# Reading a nanobody interface on a Burkholderia helix-turn-helix protein

A tyrosine on a helix, offering both an aromatic face and a hydroxyl group, is the most distinctive residue of this site. It belongs to the target, a helix-turn-helix domain-containing protein from Burkholderia. The binder is a 115-residue nanobody. Every structure and binding outcome here is computed, not measured.

Target: MEAPFFERTPSERVRVAATWIAANIERHITIAQAATVAAMSERSFARHFSRTFGMPPVDYIARTRLMRARYLLASTELSIKSVARHSGFGSGEHLARTFRRMLGQSPTEYRRRATTEKVAETC

Starting binder: QLQLVESGGGLVQAGGSMRLSCAASRNIFAMEMGWHRQAPGKQRELVAKIFLIWTFYADSVKGRFTISRDNTKNTVYLQMNSLKVEDTAVYYCAAYTLDGTKVYWGQGTQVTVSS

Modelled complex:
Amino acid sequence: MEAPFFERTPSERVRVAATWIAANIERHITIAQAATVAAMSERSFARHFSRTFGMPPVDYIARTRLMRARYLLASTELSIKSVARHSGFGSGEHLARTFRRMLGQSPTEYRRRATTEKVAETC
Amino acid sequence: QLQLVESGGGLVQAGGSMRLSCAASRNIFAMEMGWHRQAPGKQRELVAKIFLIWTFYADSVKGRFTISRDNTKNTVYLQMNSLKVEDTAVYYCAAYTLDGTKVYWGQGTQVTVSS
């Protein structure tokens, strides 16, 4: 329940939806669900979301899943299959394909480099 | 392009607390943000990162430090509790691009923990 006297701007409402997306990233997410969270029609949601974040909601979801997967690879010992599940990819195959396309390397290669290079995070 | 300005550093006694702030020149909501530190003669090391609702902490600070942010102020915070002499360092704010190819650094703020 919102605070009784708080009125949210469209920008604030889409940020609530973006937080909801992150909190539910492991599950199936539709734009209709996200728009409902923002208390907007789908068209209004897409417009305000793009203005606020500089990208469409579908791109935000994809980037968020990629970032979550990168985090899990670097910070846990979860299997590639488990990483895919916890970051909202359907399978390890989809995760690997996205990793190669976006980052130029496999999830396993990314994990190895992140572990090996952890102490080399200097200027 | 993106500028980061740290503040809040200074001198504090061991066991004390301090909060660092990092003000960004533009919207940081969808960016991965972090704090690093560099002690004299040491390599810069990751302290904490935040992306949306997810946080990460170095083992040496887990349970003592908390990273957070205020999106309305485009500001990231590092709350440091139970400070130790070993925490003495220059602390740097960092912002990462989503593809991980570029890091924006602040100028750093000195934290000195005296025994």

Numbering runs sequentially along each chain, not by an antibody scheme. In the starting model, the binder's CDR1 loop sets F29 against target R15, A18 and F53. CDR2 stretches from target A22 to Y71 and S75, and CDR3 brings L98 to target R63 and M67. Each step makes one or more swaps in the best design so far.

## Step 1: W54→T

Does the W54→T variant bind more tightly or more loosely than the starting design?

Prediction: Far more loosely, so W54 stays.

This CDR2 tryptophan lies against target A22, I25, T64 and R68. With threonine, the binder has no reliable placement on the target. A small, polar side chain probably cannot span the surface that the double ring covers.

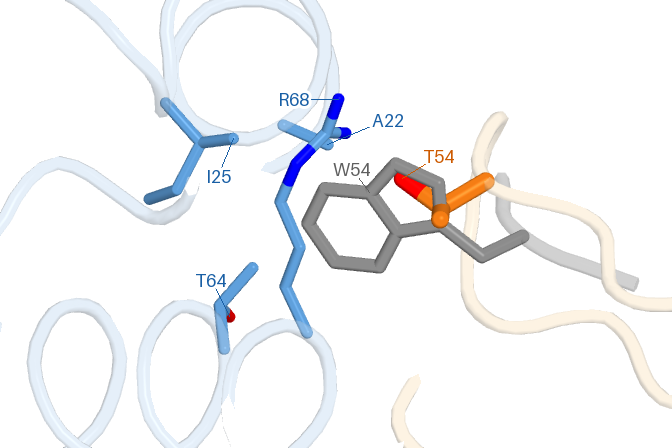
W54→T, with the old side chain in gray, the new one in orange, and target A22, I25, T64 and R68 in blue. The close-ups each come from a single predicted structure, whose polar contacts are dashed; the text goes by what most predictions agree on, which may be fewer bonds.

## Step 2: D99→I

Does D99→I raise, lower or preserve binding?

Prediction: It raises binding, and this variant becomes the best design so far.

In CDR3, D99 only grazes target L103, whereas isoleucine rests against target R63, whose long carbon stem may suit a nonpolar neighbor. Elsewhere, binder E32 and F51 both gain contact with target Y71, and E32 hydrogen-bonds to it, while binder L52 loses target Y60. Some of the benefit may therefore arise away from the swap.

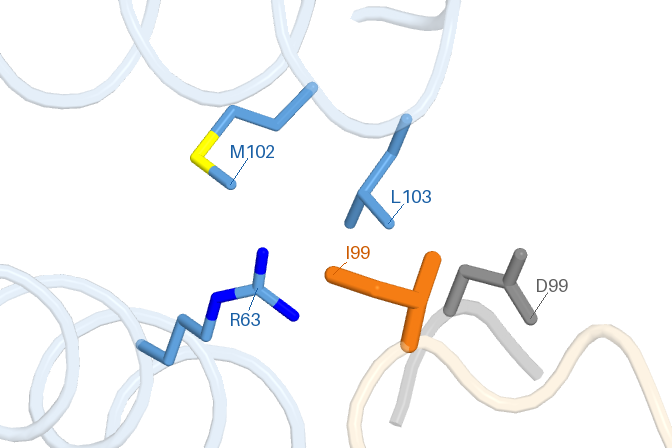
D99→I beside target R63, M102 and L103.

## Step 3: N27→F/I53→L

Should N27→F/I53→L be considered a downgrade from the best design so far?

Prediction: Yes, a steep one. Neither swap is kept.

Binder N27 in CDR1 just brushes target R15, and binder I53 in CDR2 sits against target A22 and A23. The variant yields no trustworthy complex. Leucine's different branching might fit those alanines poorly, or the new ring might disturb CDR1, but the two effects cannot be separated.

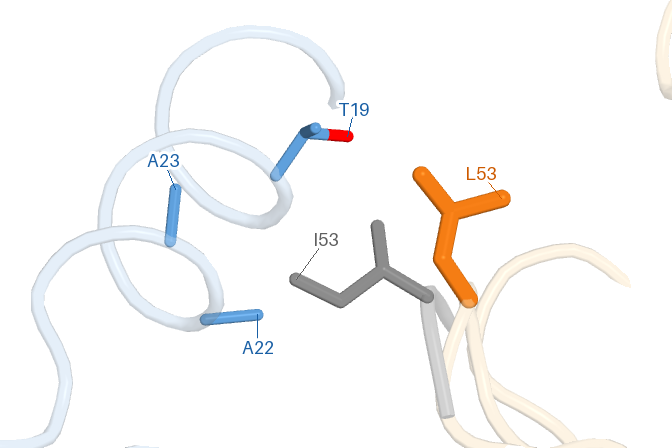
I53→L laid onto the earlier design's pose, with target T19, A22 and A23.

## Step 4: K49→R/F51→M

Does K49→R/F51→M enhance binding?

Prediction: No, it greatly reduces binding, and both swaps are dropped.

Both positions are in CDR2. K49 touches target Y71 and forms a salt bridge with target E121, though it sits near the like charge of target R70. F51 lies on target M67 and Y71. The variant cannot be placed with confidence. Arginine keeps the charge in a bulkier group, and methionine trades a flat ring for a flexible chain, so either could upset the fit around that tyrosine.

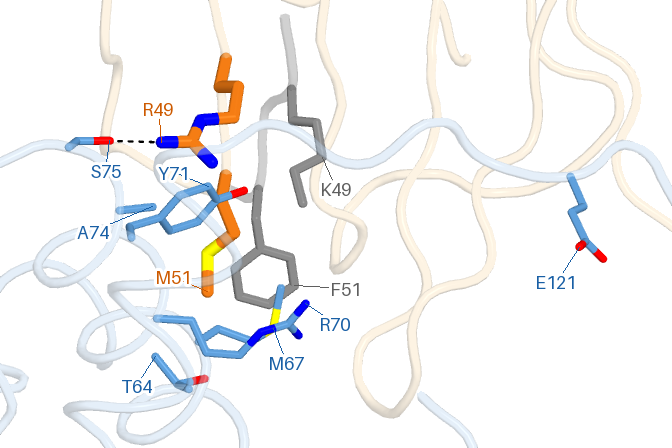
K49→R/F51→M among target residues including M67, R70, Y71 and E121.

## Step 5: F29→E

Is the F29→E variant worth synthesizing if the goal is tighter binding?

Prediction: No, it probably binds much worse. F29 remains.

The binder's ring nestles against target R15, A18 and F53. Glutamate could in principle pair with that arginine, yet no convincing bound arrangement emerges. The patch seems to need a well-fitted nonpolar group more than an opposite charge.

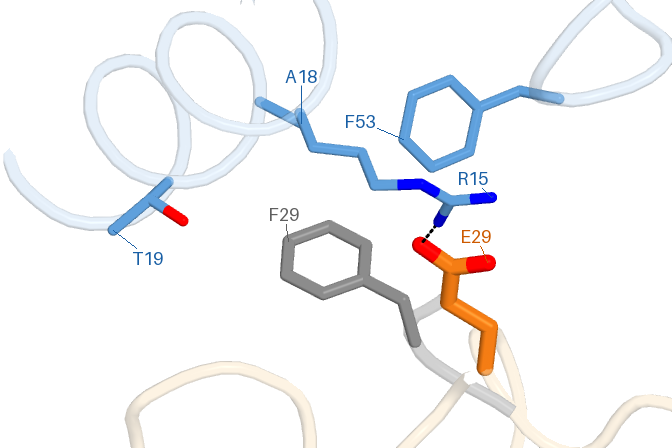
F29→E beside target R15, A18, T19 and F53.

## Step 6: W54→F

W54→F would impair recognition of the target. True?

Prediction: True, recognition would be severely impaired. The tryptophan is retained.

In the best design so far, W54 reaches target Y71 as well as A22, I25, T64 and R68. Phenylalanine, like threonine in step 1, leaves the binder's position uncertain. An aromatic ring alone is apparently not enough, which suggests that tryptophan's size and shape matter.

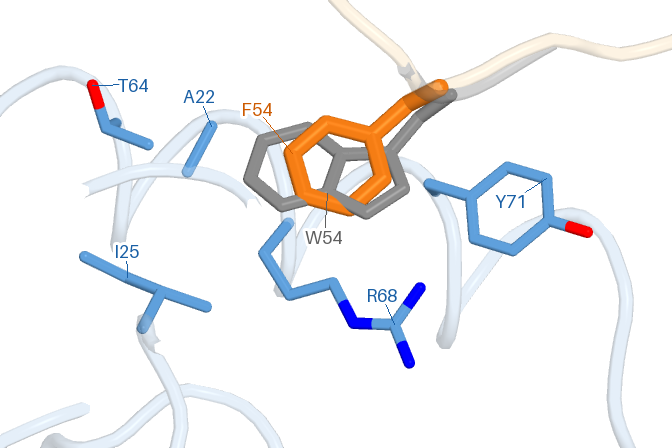
W54→F with target A22, I25, T64, R68 and Y71.

## Step 7: K49→R/L98→D

Compared with the best design so far, does K49→R/L98→D bind more tightly or more loosely?

Prediction: Much more loosely, so the pair is set aside.

Binder K49 has its salt bridge to target E121, and L98 in CDR3 now leans on target M55 and R63. The variant gives no dependable structure to inspect. Aspartate may spoil that nonpolar packing, but K49→R also appears in step 4's loss, so neither swap can be singled out.

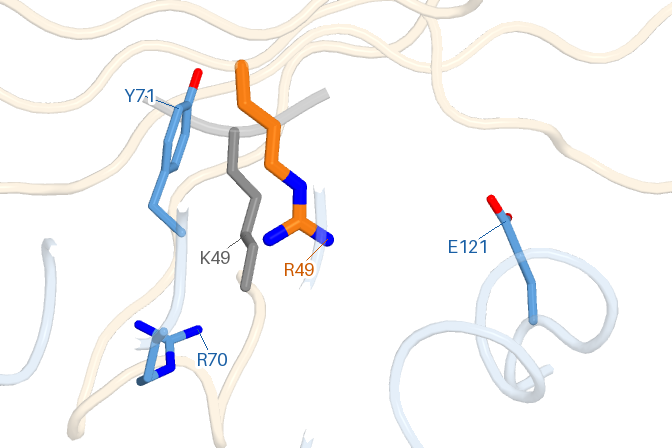
K49→R near target R70, Y71 and E121.

## Step 8: F56→S

Is binding raised, lowered or preserved by F56→S?

Prediction: It is lowered sharply, and the serine is not adopted.

F56 in CDR2 covers target Y71 and A74. With serine there, the model finds no secure way to seat the binder. The likely cost is the loss of hydrophobic bulk against this helix.

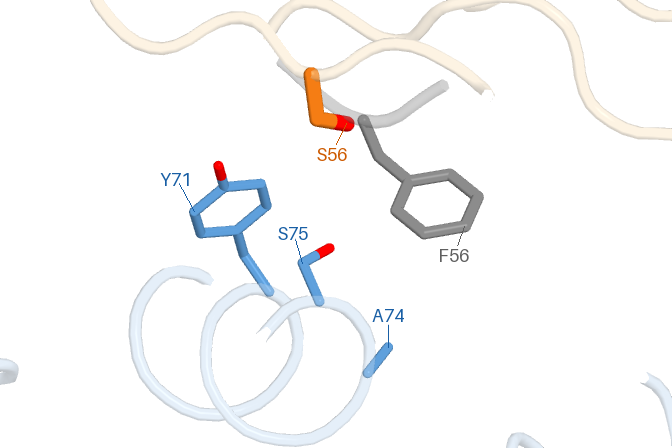
F56→S facing target Y71, A74 and S75.

## Step 9: F29→Y

Is F29→Y a downgrade from the best design so far?

Prediction: Yes, a large downgrade. Phenylalanine stays.

Tyrosine adds only a hydroxyl to the ring that meets target R15, A18 and F53, yet the complex becomes unreliable. The patch may lack room for that group, or a hydrogen-bond partner for it. Together with step 5, this suggests a snug site that tolerates polar atoms poorly.

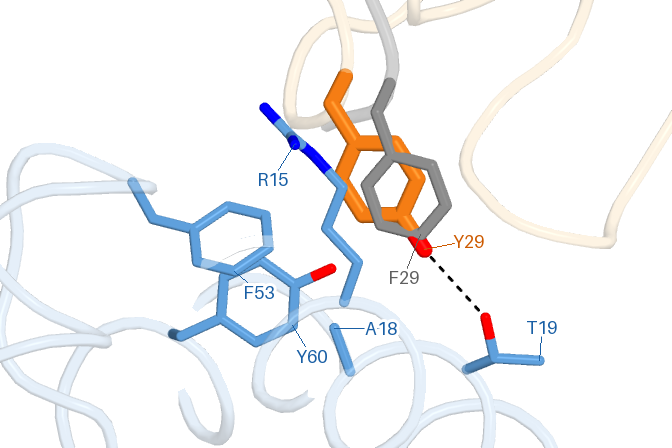
F29→Y with target R15, A18, T19, F53 and Y60.

## Step 10: T55→V

Does T55→V strengthen binding to the target?

Prediction: No, it weakens binding greatly and is not carried forward.

Binder T55 in CDR2 makes only glancing contact with target Y71, and valine has nearly the same shape. Even so, the variant has no well-defined binding mode. The contacts do not explain this result.

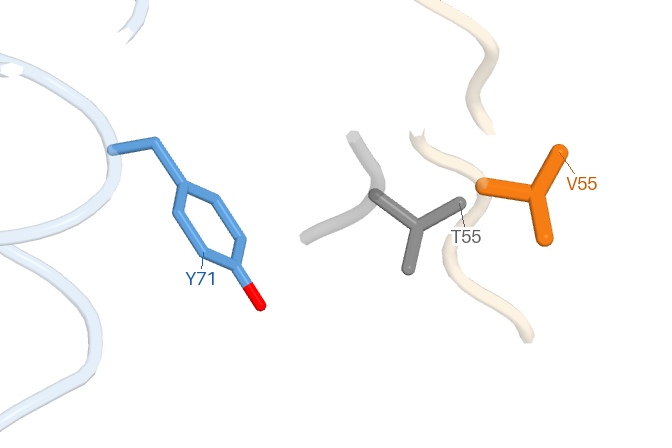
T55→V near target Y71.

## Step 11: L98→F

For tighter binding, is the L98→F variant worth making?

Prediction: Yes, likely worth it. It joins D99→I in the best design so far.

Leucine touches target M55 and R63, while phenylalanine touches target R63 and M67. Aromatic rings often pack well against both arginine and methionine, which plausibly accounts for the gain.

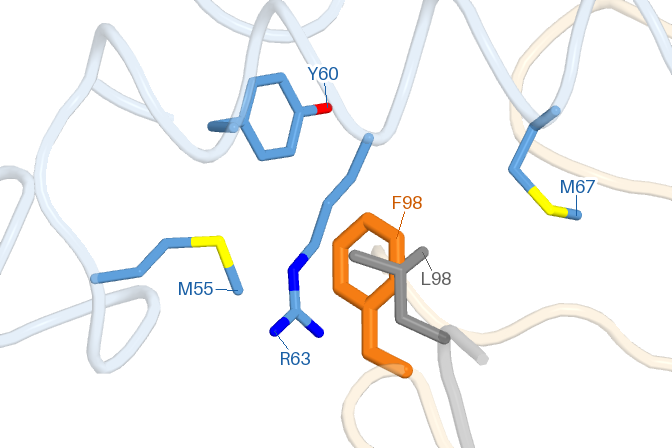
L98→F among target M55, Y60, R63 and M67.

## Step 12: Y96→W/F98→V

Is it true that Y96→W/F98→V would impair recognition?

Prediction: True, and badly. Both swaps are discarded.

In CDR3, Y96 only skims target E121 and C123, while F98 rests on target R63 and M67. No credible placement emerges for the variant. Valine may be too short to replace the ring, although the larger tryptophan could also distort the loop.

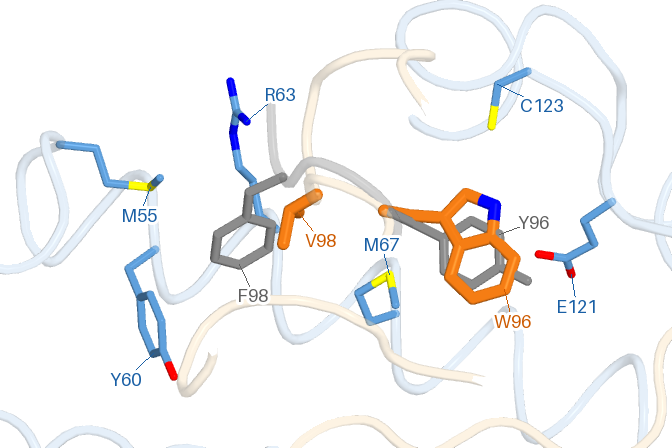
Y96→W/F98→V laid onto the earlier design's pose, with target residues including R63, M67, E121 and C123.

## Step 13: F51→W/T101→W

Does F51→W/T101→W tighten or loosen binding relative to the best design so far?

Prediction: It loosens binding by a wide margin, so neither tryptophan is kept.

Binder F51 fits against target M67 and Y71, whereas T101 in CDR3 scarcely reaches target C123. The variant's position is too uncertain to show new contacts. Crowding at binder position 51 is plausible, but the second swap could contribute too.

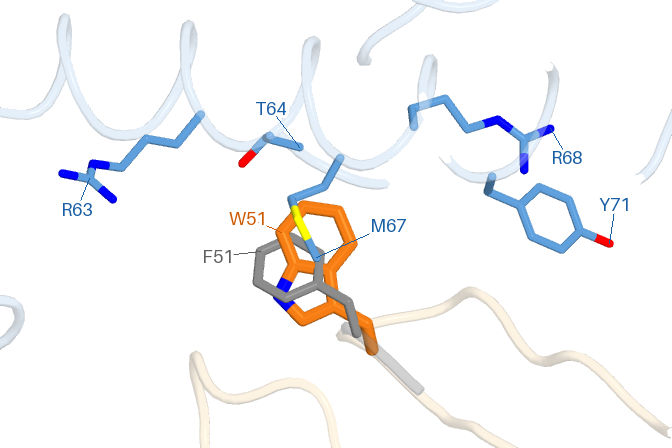
F51→W beside target R63, T64, M67, R68 and Y71.

## Step 14: F98→L/T101→S

Would F98→L/T101→S raise, lower or preserve binding?

Prediction: It would lower binding greatly. The best design so far stands.

Leucine keeps the ring's partners, target R63 and M67, and adds target L66. Binder S101 has no lasting contact in place of threonine's faint one with target C123, and binder I99 gains target M102. These contacts do not explain so large a drop. Undoing step 11 probably contributes, and touching more residues need not mean fitting better.

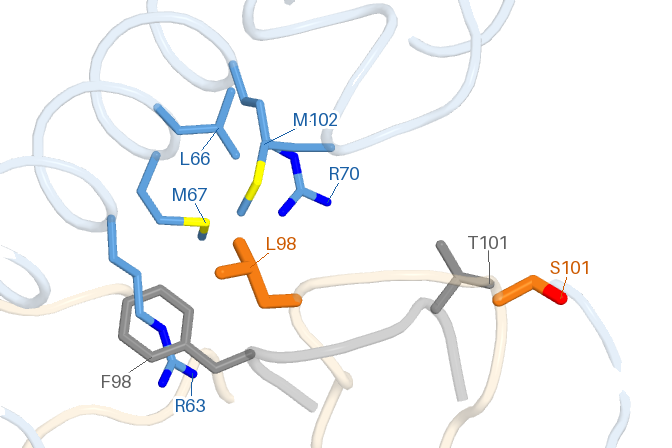
F98→L/T101→S, with the old binder laid onto the new pose, near target R63, L66, M67, R70 and M102.

## Step 15: T55→A

Does T55→A count as a downgrade?

Prediction: No, it is essentially a lateral move, and T55 stays.

Alanine, like threonine, only brushes target Y71. Binder R44 picks up target V119 and binder I99 picks up target L103, without clear benefit. Since alanine also lacks a hydroxyl, losing that group is unlikely to explain valine's result in step 10.

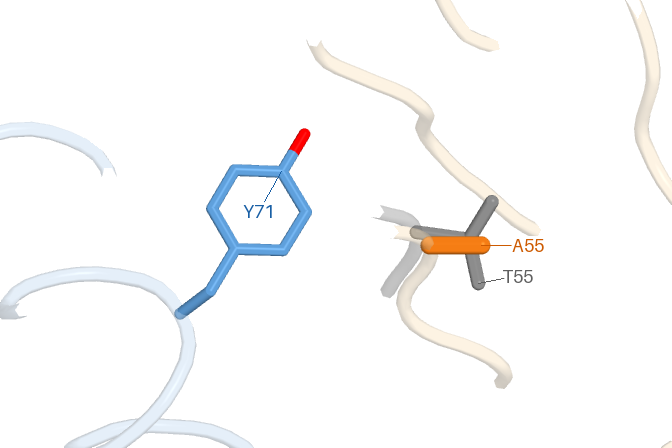
T55→A near target Y71.

## Step 16: F56→I/T101→S

Does F56→I/T101→S enhance binding?

Prediction: Yes, it enhances binding, and both swaps are kept.

Isoleucine holds the ring's contacts with target Y71 and A74 and adds target K118. Serine again gives up the faint touch on target C123. The binder shifts: its framework residue L46 meets target E117, its D59 forms a backbone-to-backbone hydrogen bond with target K118, and its I53 leaves target A23.

Read alongside step 8, this suggests that position 56 needs hydrophobic bulk but not necessarily a ring. Neither swap is tested alone, so the credit belongs to the pair.

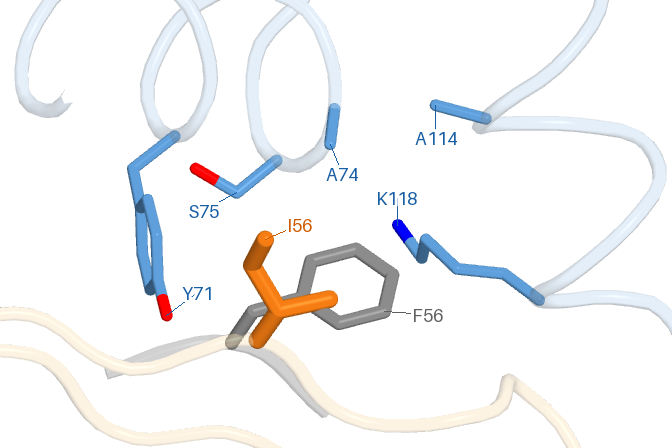
F56→I with target Y71, A74, S75, A114 and K118.

## The resulting design

The best design overall comes from step 16 and carries F56→I/L98→F/D99→I/T101→S. It is predicted to bind far better than the start, and its interface is modelled with confidence.

Final binder: QLQLVESGGGLVQAGGSMRLSCAASRNIFAMEMGWHRQAPGKQRELVAKIFLIWTIYADSVKGRFTISRDNTKNTVYLQMNSLKVEDTAVYYCAAYTFIGSKVYWGQGTQVTVSS

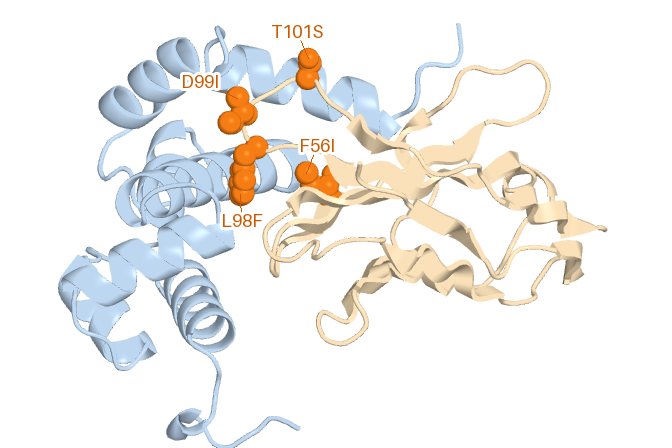
The whole final complex, with the target in pale blue, the binder in pale orange, and side chains that differ from the start as orange spheres.

## What this target wants from a binder

The predictions favor a largely hydrophobic interface of closely fitted side chains. Single swaps support phenylalanine at binder position 29 against target R15, A18 and F53, tryptophan at 54 spanning target A22, I25, T64, R68 and Y71, and phenylalanine at 98 against target R63 and M67. They also favor isoleucine over aspartate at 99, although that residue is not among the final design's main contacts.

Around target Y71, the favored design places a hydrogen-bonding E32, F51 and a sizeable nonpolar residue at 56. Its framework adds a salt bridge from D59 to target K118. The case for keeping binder K49, F51 and I53 is less direct, because they are changed only in paired swaps.

On the binder, the predictions argue against shrinking W54, adding a charge or hydroxyl at 29, and placing serine at 56 or valine at 55. Even conservative swaps call for care, since W54→F, F29→Y and T55→V are each predicted to cost a great deal of binding.